The target is a bacterial L-serine ammonia-lyase, or possibly one domain of it, an enzyme that converts serine to pyruvate and ammonia.

Target sequence: MGLGDDEKAKALLAAGGIGVLIAEQATFAAEVCGCQAECGAASAMAAAGVVQLAGGTAEQGVAAASIALQNLLYLICDPVAELVEVPCLGKNVMAAVNAVASANMALAGVYPVIPLDEVIQAMYQVGKMLPRDLRCTGLGGLAVTTTGQEIKRRLSSAKQ

The site is a largely helical surface rich in alanine, glycine and other nonpolar residues, bordered by loops and charged side chains. It is approached with a 64-residue minibinder of two helices.

Starting sequence: GSFSFDDELDLFEFALLIVIAFKSANHQSRREAKKNGKDSEKELKEAAKEALKEFIKSVYKFLN

All structures and effects on binding described here are inferred by computation, not observed in experiments. Substituted residues always belong to the binder, and the residues they touch to the target.

The first variant is Asn26Arg + Lys49Leu + Leu52Thr. Asn26, in the first helix, hydrogen-bonds to the backbone of target Phe28; in the second, Lys49 touches Ala23 and Leu52 covers Gly19, Val20 and Phe28. Computed binding goes down. Arg26 adds salt bridges to Glu31 and Glu38, but Thr52 loses Val20, and the smaller nonpolar cover may outweigh the new charge pairs.

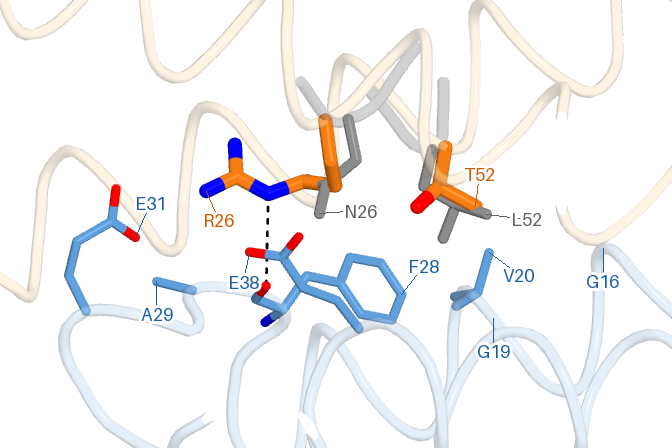
Leu52Thr and Asn26Arg, with old side chains gray, new ones orange and target residues, including Val20, Phe28, Glu31 and Glu38, blue. Each close-up shows one of several predicted models, with close polar atoms joined by dashes; the discussion ignores those that don't recur across predictions.

Glu8Ala + Phe22Tyr + Phe55Gly also comes from the starting design, where Glu8 hydrogen-bonds to target Asn104, Phe22 sits against Phe28, Ala42 and Met45, and Phe55 meets Met45. It ranks worse. Ala8 and Gly55 have no lasting contacts and Tyr22 keeps only Met45, so any of the three could be responsible.

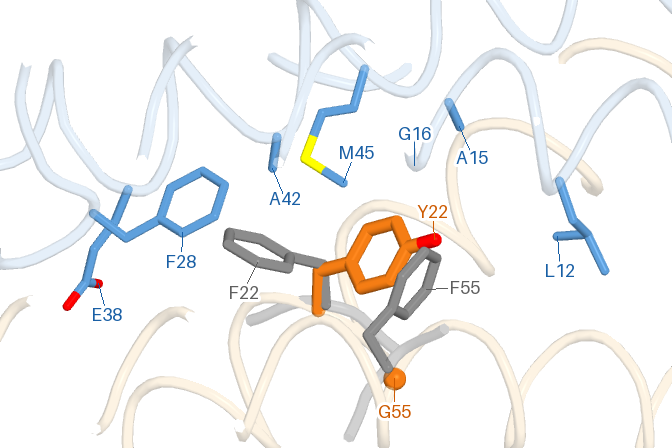
Phe22Tyr and Phe55Gly near target Phe28, Ala42 and Met45.

Leu11Phe + Phe55Tyr changes one residue in each helix: Leu11 rests on target Val50, and Phe55 on Met45. Predicted binding is stronger, and this becomes the running best. Phe11 spreads over Met1, Val50, Leu53, Ala54 and Val100, while Tyr55 keeps Met45, adds Gly16 and hydrogen-bonds to the Leu12 backbone. Fuller occupation of a hydrophobic patch and a satisfied hydroxyl could both contribute.

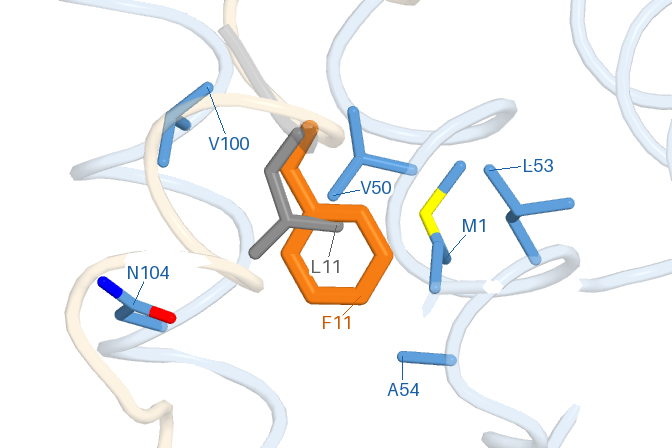
Leu11Phe among target Met1, Val50, Leu53, Ala54 and Val100.

Phe22Val + Lys23Arg + Glu41Val replaces the ring beside target Phe28, a lysine that touches Glu38, Cys39 and Ala42 and bonds to Asn92, and a glutamate bonded to Tyr124. The modelled interaction gets weaker. Arg23 forms a salt bridge with Glu38, but Val41 trades its hydrogen bond for contact with Val32. Val22 keeps the ring's neighbours, though it probably fills the space less well.

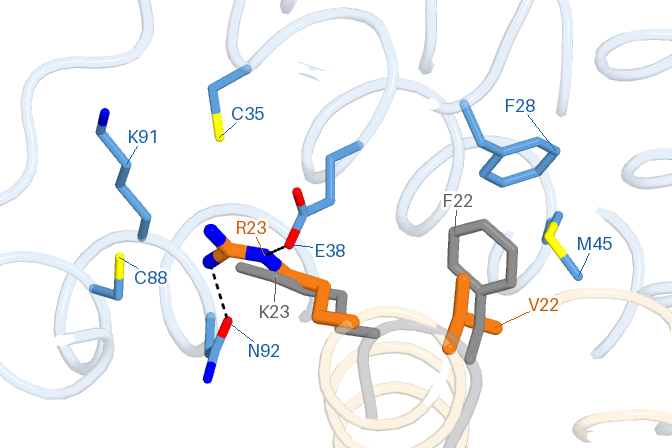
Lys23Arg and Phe22Val with target Phe28, Glu38, Met45 and Asn92.

In Phe12Leu + Asn26Phe + Lys45Ile, the outgoing Phe12 lies on target Val93, Ala96 and Val97, Asn26 bonds to Glu38 and the Phe28 backbone, and Lys45 to the Ala26 backbone. The variant is inferior by the score. Leu12 exchanges Val93 for Val100, while Phe26 and Ile45 make contact without hydrogen bonds, perhaps leaving polar target groups covered but unpaired.

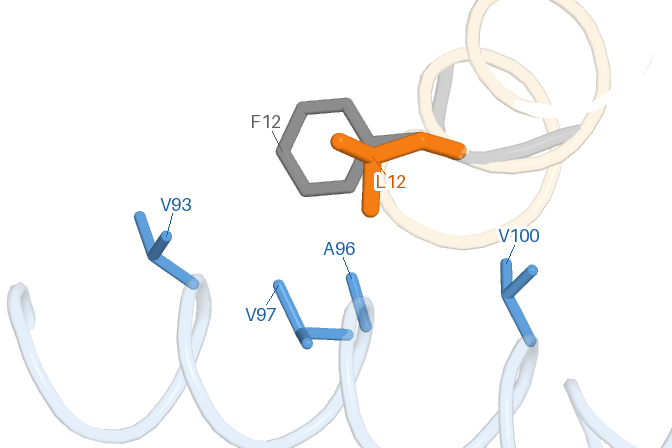
Phe12Leu beside target Val93, Ala96, Val97 and Val100.

Val19Leu + Lys34Arg alters two first-helix residues: Val19 fits among target Ala42, Asn92 and Ala95, and Lys34 pairs with Glu31. Predicted binding is weaker. Arg34 preserves the salt bridge, whereas Leu19 shifts from Asn92 to Ala96 and the binder's Ile18 loses Met45. Leucine may be too long for this closely fitted spot.

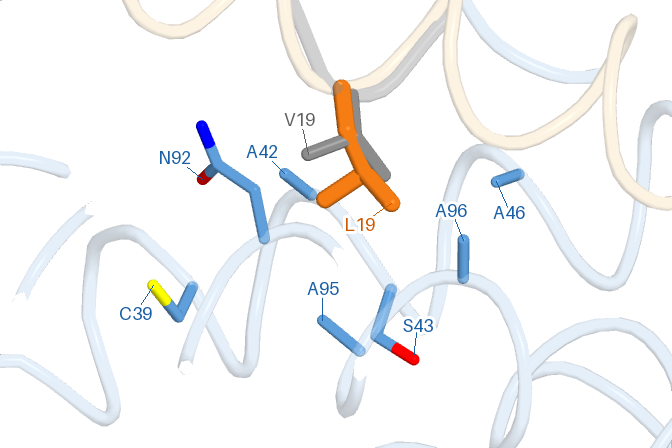
Val19Leu with target Ala42, Asn92, Ala95 and Ala96.

Phe11Val + Lys45Trp + Ala48Tyr replaces the ring on the target's Val50 patch, the lysine bonded to Ala26, and an alanine facing Phe28. Computed binding goes down sharply. Val11 retains only Val50 and Val100. Trp45 now reaches Gly19, Val20, Phe28 and Met45, and Tyr48 meets Met45, suggesting that their bulk displaces the second helix; the binder's Tyr55 also loses its hydrogen bond.

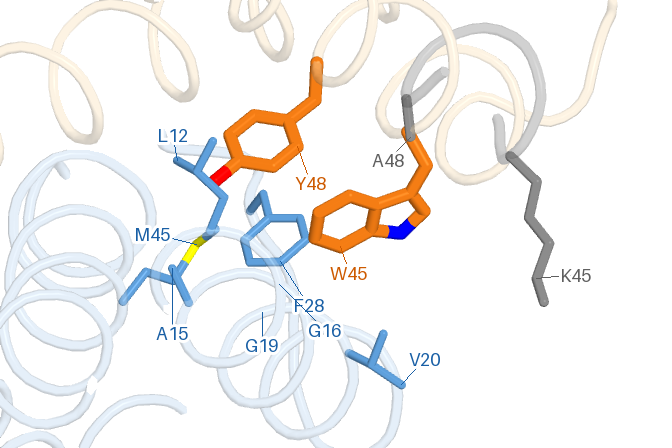
Lys45Trp and Ala48Tyr near target Gly19, Val20, Phe28 and Met45, with the old binder laid onto the new pose.

Asp10Thr + Phe22Leu changes an aspartate bonded to the backbone of target Met1, along with the ring against Phe28, Ala42 and Met45. It ranks worse than the running best. Thr10 makes no persistent contact, and Leu22 keeps the same partners. Either the missing bond or the loss of a flat aromatic face could account for this.

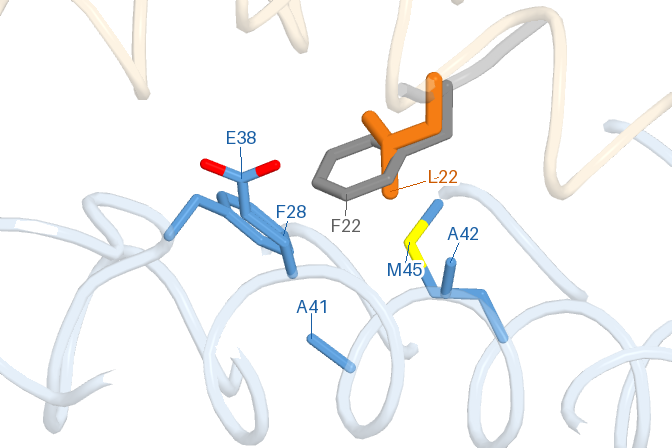
Phe22Leu beside target Phe28, Ala42 and Met45.

In Ala25Ile + Ala48Ser + Leu52Ile, Ala25 has no stable target partner, Ala48 touches Phe28, and Leu52 lies on Gly19 and Val20. The modelled interaction gets stronger, and all three substitutions are carried forward. Ser48 hydrogen-bonds to Thr27 and the Phe28 backbone, Ile52 adds Gly16 and Phe28, and Ile25 stays off the target. Serine seems small enough to pair with the loop without crowding it, while isoleucine may better suit the flat glycine surface.

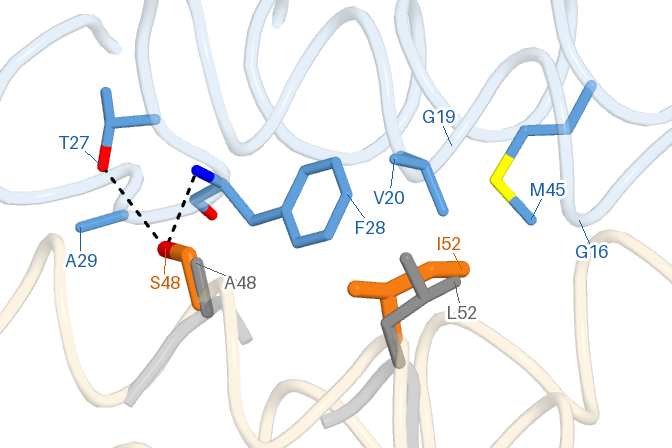
Leu52Ile and Ala48Ser with target Gly16, Gly19, Val20, Thr27 and Phe28.

Phe22Val + Arg30Gly replaces the ring next to target Phe28 and an arginine that forms salt bridges with Glu31 and Glu38. Computed binding goes down. Val22 keeps its neighbours, but Gly30 offers the acidic pair nothing. Lost charge pairing, looser packing and glycine's poor helix propensity are all plausible causes.

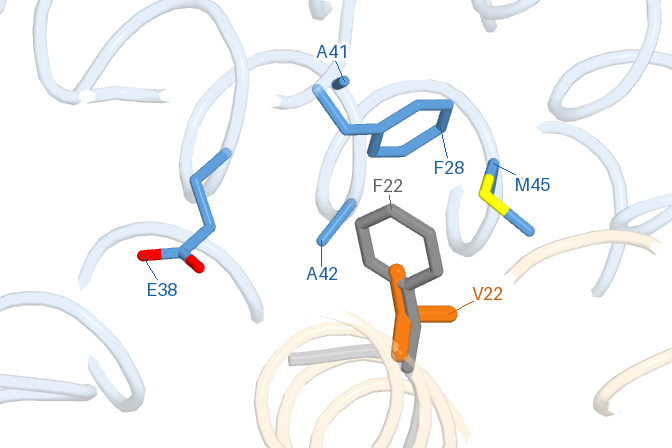
Phe22Val facing target Phe28, Ala42 and Met45.

Phe3Asp + Lys23Val + Lys45Tyr spans the binder. Phe3, in a loop, touches target Ala54, Asn104 and Leu107; Lys23 meets Glu38, Cys39 and Asn92; and Lys45 bonds to the backbone at Glu24 and Ala26. Predicted binding is essentially unchanged, and the running best stays. Asp3 leaves the target and Val23 keeps only Glu38, while Tyr45 bonds to Ala26 and leans on Thr27. The lost contacts may matter little, or the tyrosine may offset them.

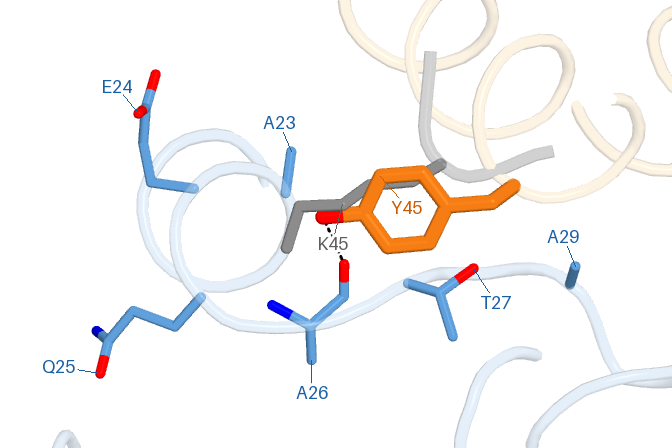
Lys45Tyr along target Glu24, Ala26 and Thr27.

Ile18Phe + Lys45Tyr + Ile52Thr combines the same replacement of the backbone-bonded lysine with changes to Ile18, on target Leu12, Ala15, Met45 and Ala46, and Ile52, on Gly16, Gly19, Val20 and Phe28. This ranks far worse. Phe18 adds Ala42, Thr52 keeps only Phe28, and the binder's Asn26 loses its hydrogen bonds. Since Tyr45 also appears in a neutral variant, crowding at 18 or lost cover at 52 seems the likelier cause.

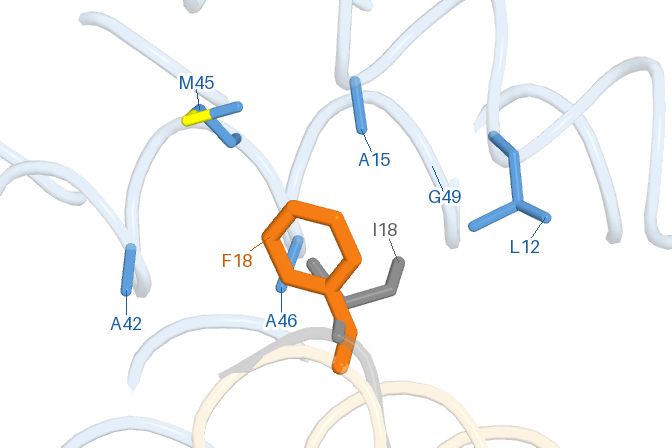
Ile18Phe among target Leu12, Ala15, Ala42, Met45 and Ala46.

Phe14Tyr + Ala15Asp changes first-helix neighbours: Phe14 touches target Ala11, Leu12, Gly49 and Leu53, and Ala15 faces Ala96. The modelled interaction gets much weaker. Tyr14 touches only Lys8 and Leu53, and Asp15 sits against Val50 and Ala96. Burying a charge among nonpolar residues is probably costly, though the tyrosine may share the blame.

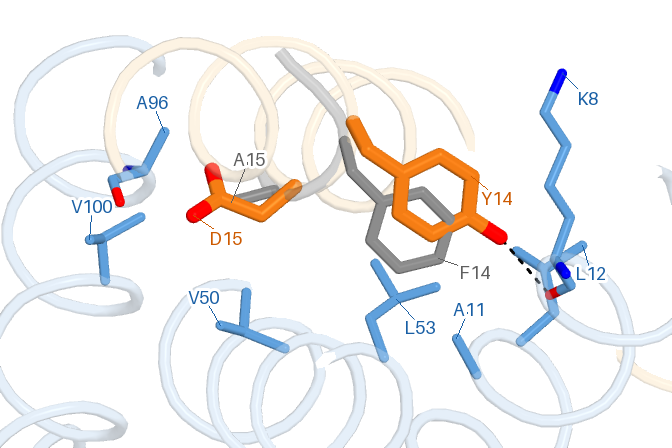
Phe14Tyr and Ala15Asp with target Lys8, Val50, Leu53 and Ala96.

Asp7Glu + Phe22Leu involves an aspartate with no regular target contact and, again, the ring against Phe28, Ala42 and Met45. By the score it is inferior. Glu7 only grazes Met1, and Leu22 retains the ring's partners, so the contacts alone do not explain the result. With position 7 so peripheral, a preference for phenylalanine's size and shape at 22 is a reasonable inference.

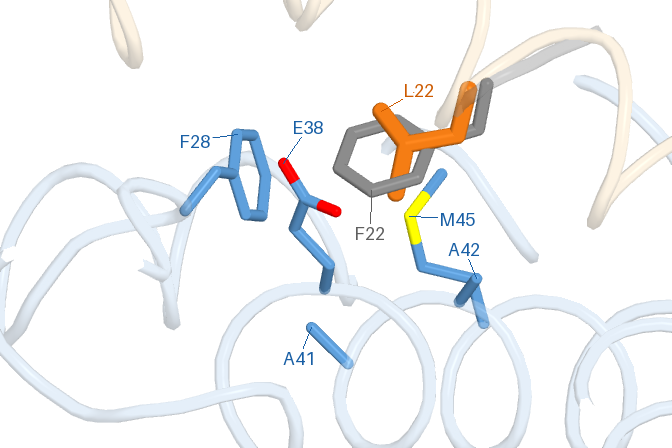
Phe22Leu near target Phe28, Ala41, Ala42 and Met45.

Phe14Ile + Val59Ala trims two residues that share target Leu12; Phe14 also touches Ala11, Gly49 and Leu53, and Val59 touches Ala9 and Leu13. Computed binding goes up, making this the running best. Ile14 exchanges Gly49 for Lys8 and Val50, and Ala59 keeps Leu12 and Leu13. Elsewhere the binder's Leu17 gains Leu12, Phe22 gains Ala41 and Ile56 gains Gly16, so the smaller side chains may let both helices settle closer.

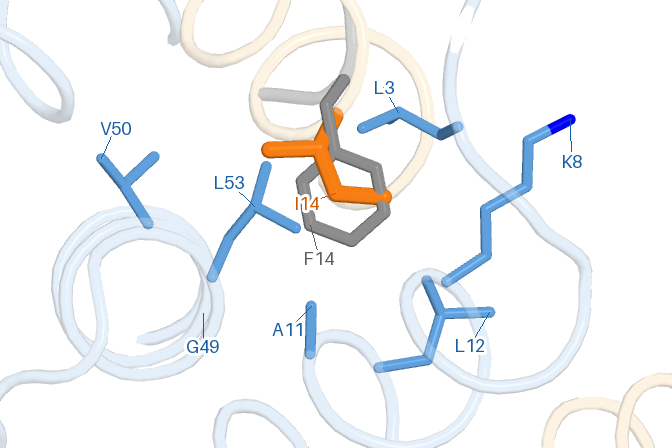
Phe14Ile among target Lys8, Ala11, Leu12, Val50 and Leu53.

Ile18Arg + Lys23Arg replaces the isoleucine on target Leu12, Ala15, Met45 and Ala46, and the lysine beside Glu38 that bonds to Asn92. Predicted binding is weaker. Arg23 keeps that bond and adds a salt bridge with Glu38, but Arg18 retains only Leu12. A long charged side chain probably cannot stand in for isoleucine on this nonpolar surface.

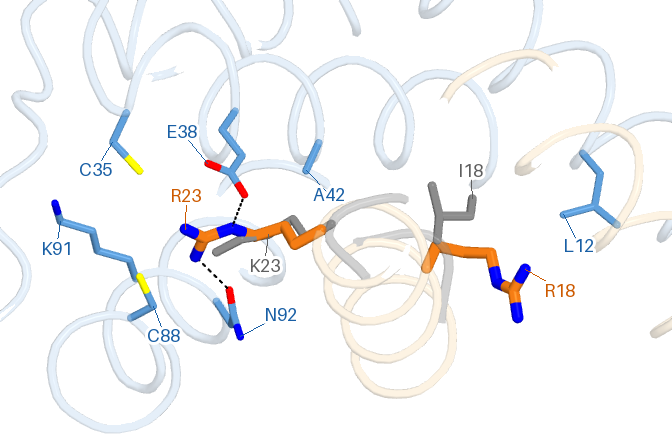
Lys23Arg and Ile18Arg with target Leu12, Glu38, Ala42 and Asn92.

The best design overall carries Leu11Phe + Phe14Ile + Ala25Ile + Ala48Ser + Leu52Ile + Phe55Tyr + Val59Ala. It ranks far better than the start, and its interface is predicted with confidence.

Final sequence: GSFSFDDELDFFEIALLIVIAFKSINHQSRREAKKNGKDSEKELKEASKEAIKEYIKSAYKFLN

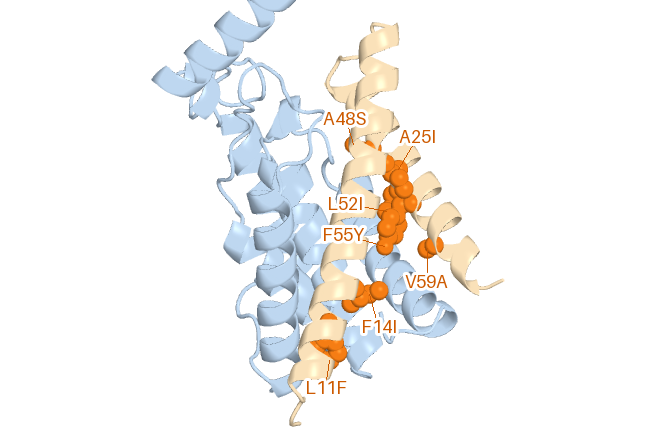
The final complex, with the target pale blue, the binder pale orange and side chains that differ from the start as orange spheres.

For this target, the predictions favor a closely fitted nonpolar face on the binder's first helix: Phe11 on the target's Val50 patch, Ile14 and Ile18 around Leu12, compact Ala15 and Val19 against Ala96 and Ala42, and Phe22 beside Phe28 and Met45. Farther along, the binder's Asn26, Arg30 and Lys34 supply polar partners for target Glu31 and Glu38. On the second helix, the predictions favor a small hydrogen-bonding residue at 48, isoleucine at 52, a tyrosine at 55 that reaches the target backbone, and alanine at 59.

They disfavor charge at binder positions 15 and 18, extra bulk at 18, 19 and 48, threonine at 52, and valine, leucine or tyrosine at 22. Added salt bridges do not rescue variants that also give up nonpolar packing. Because every variant combines substitutions, each of these single-position preferences remains an inference.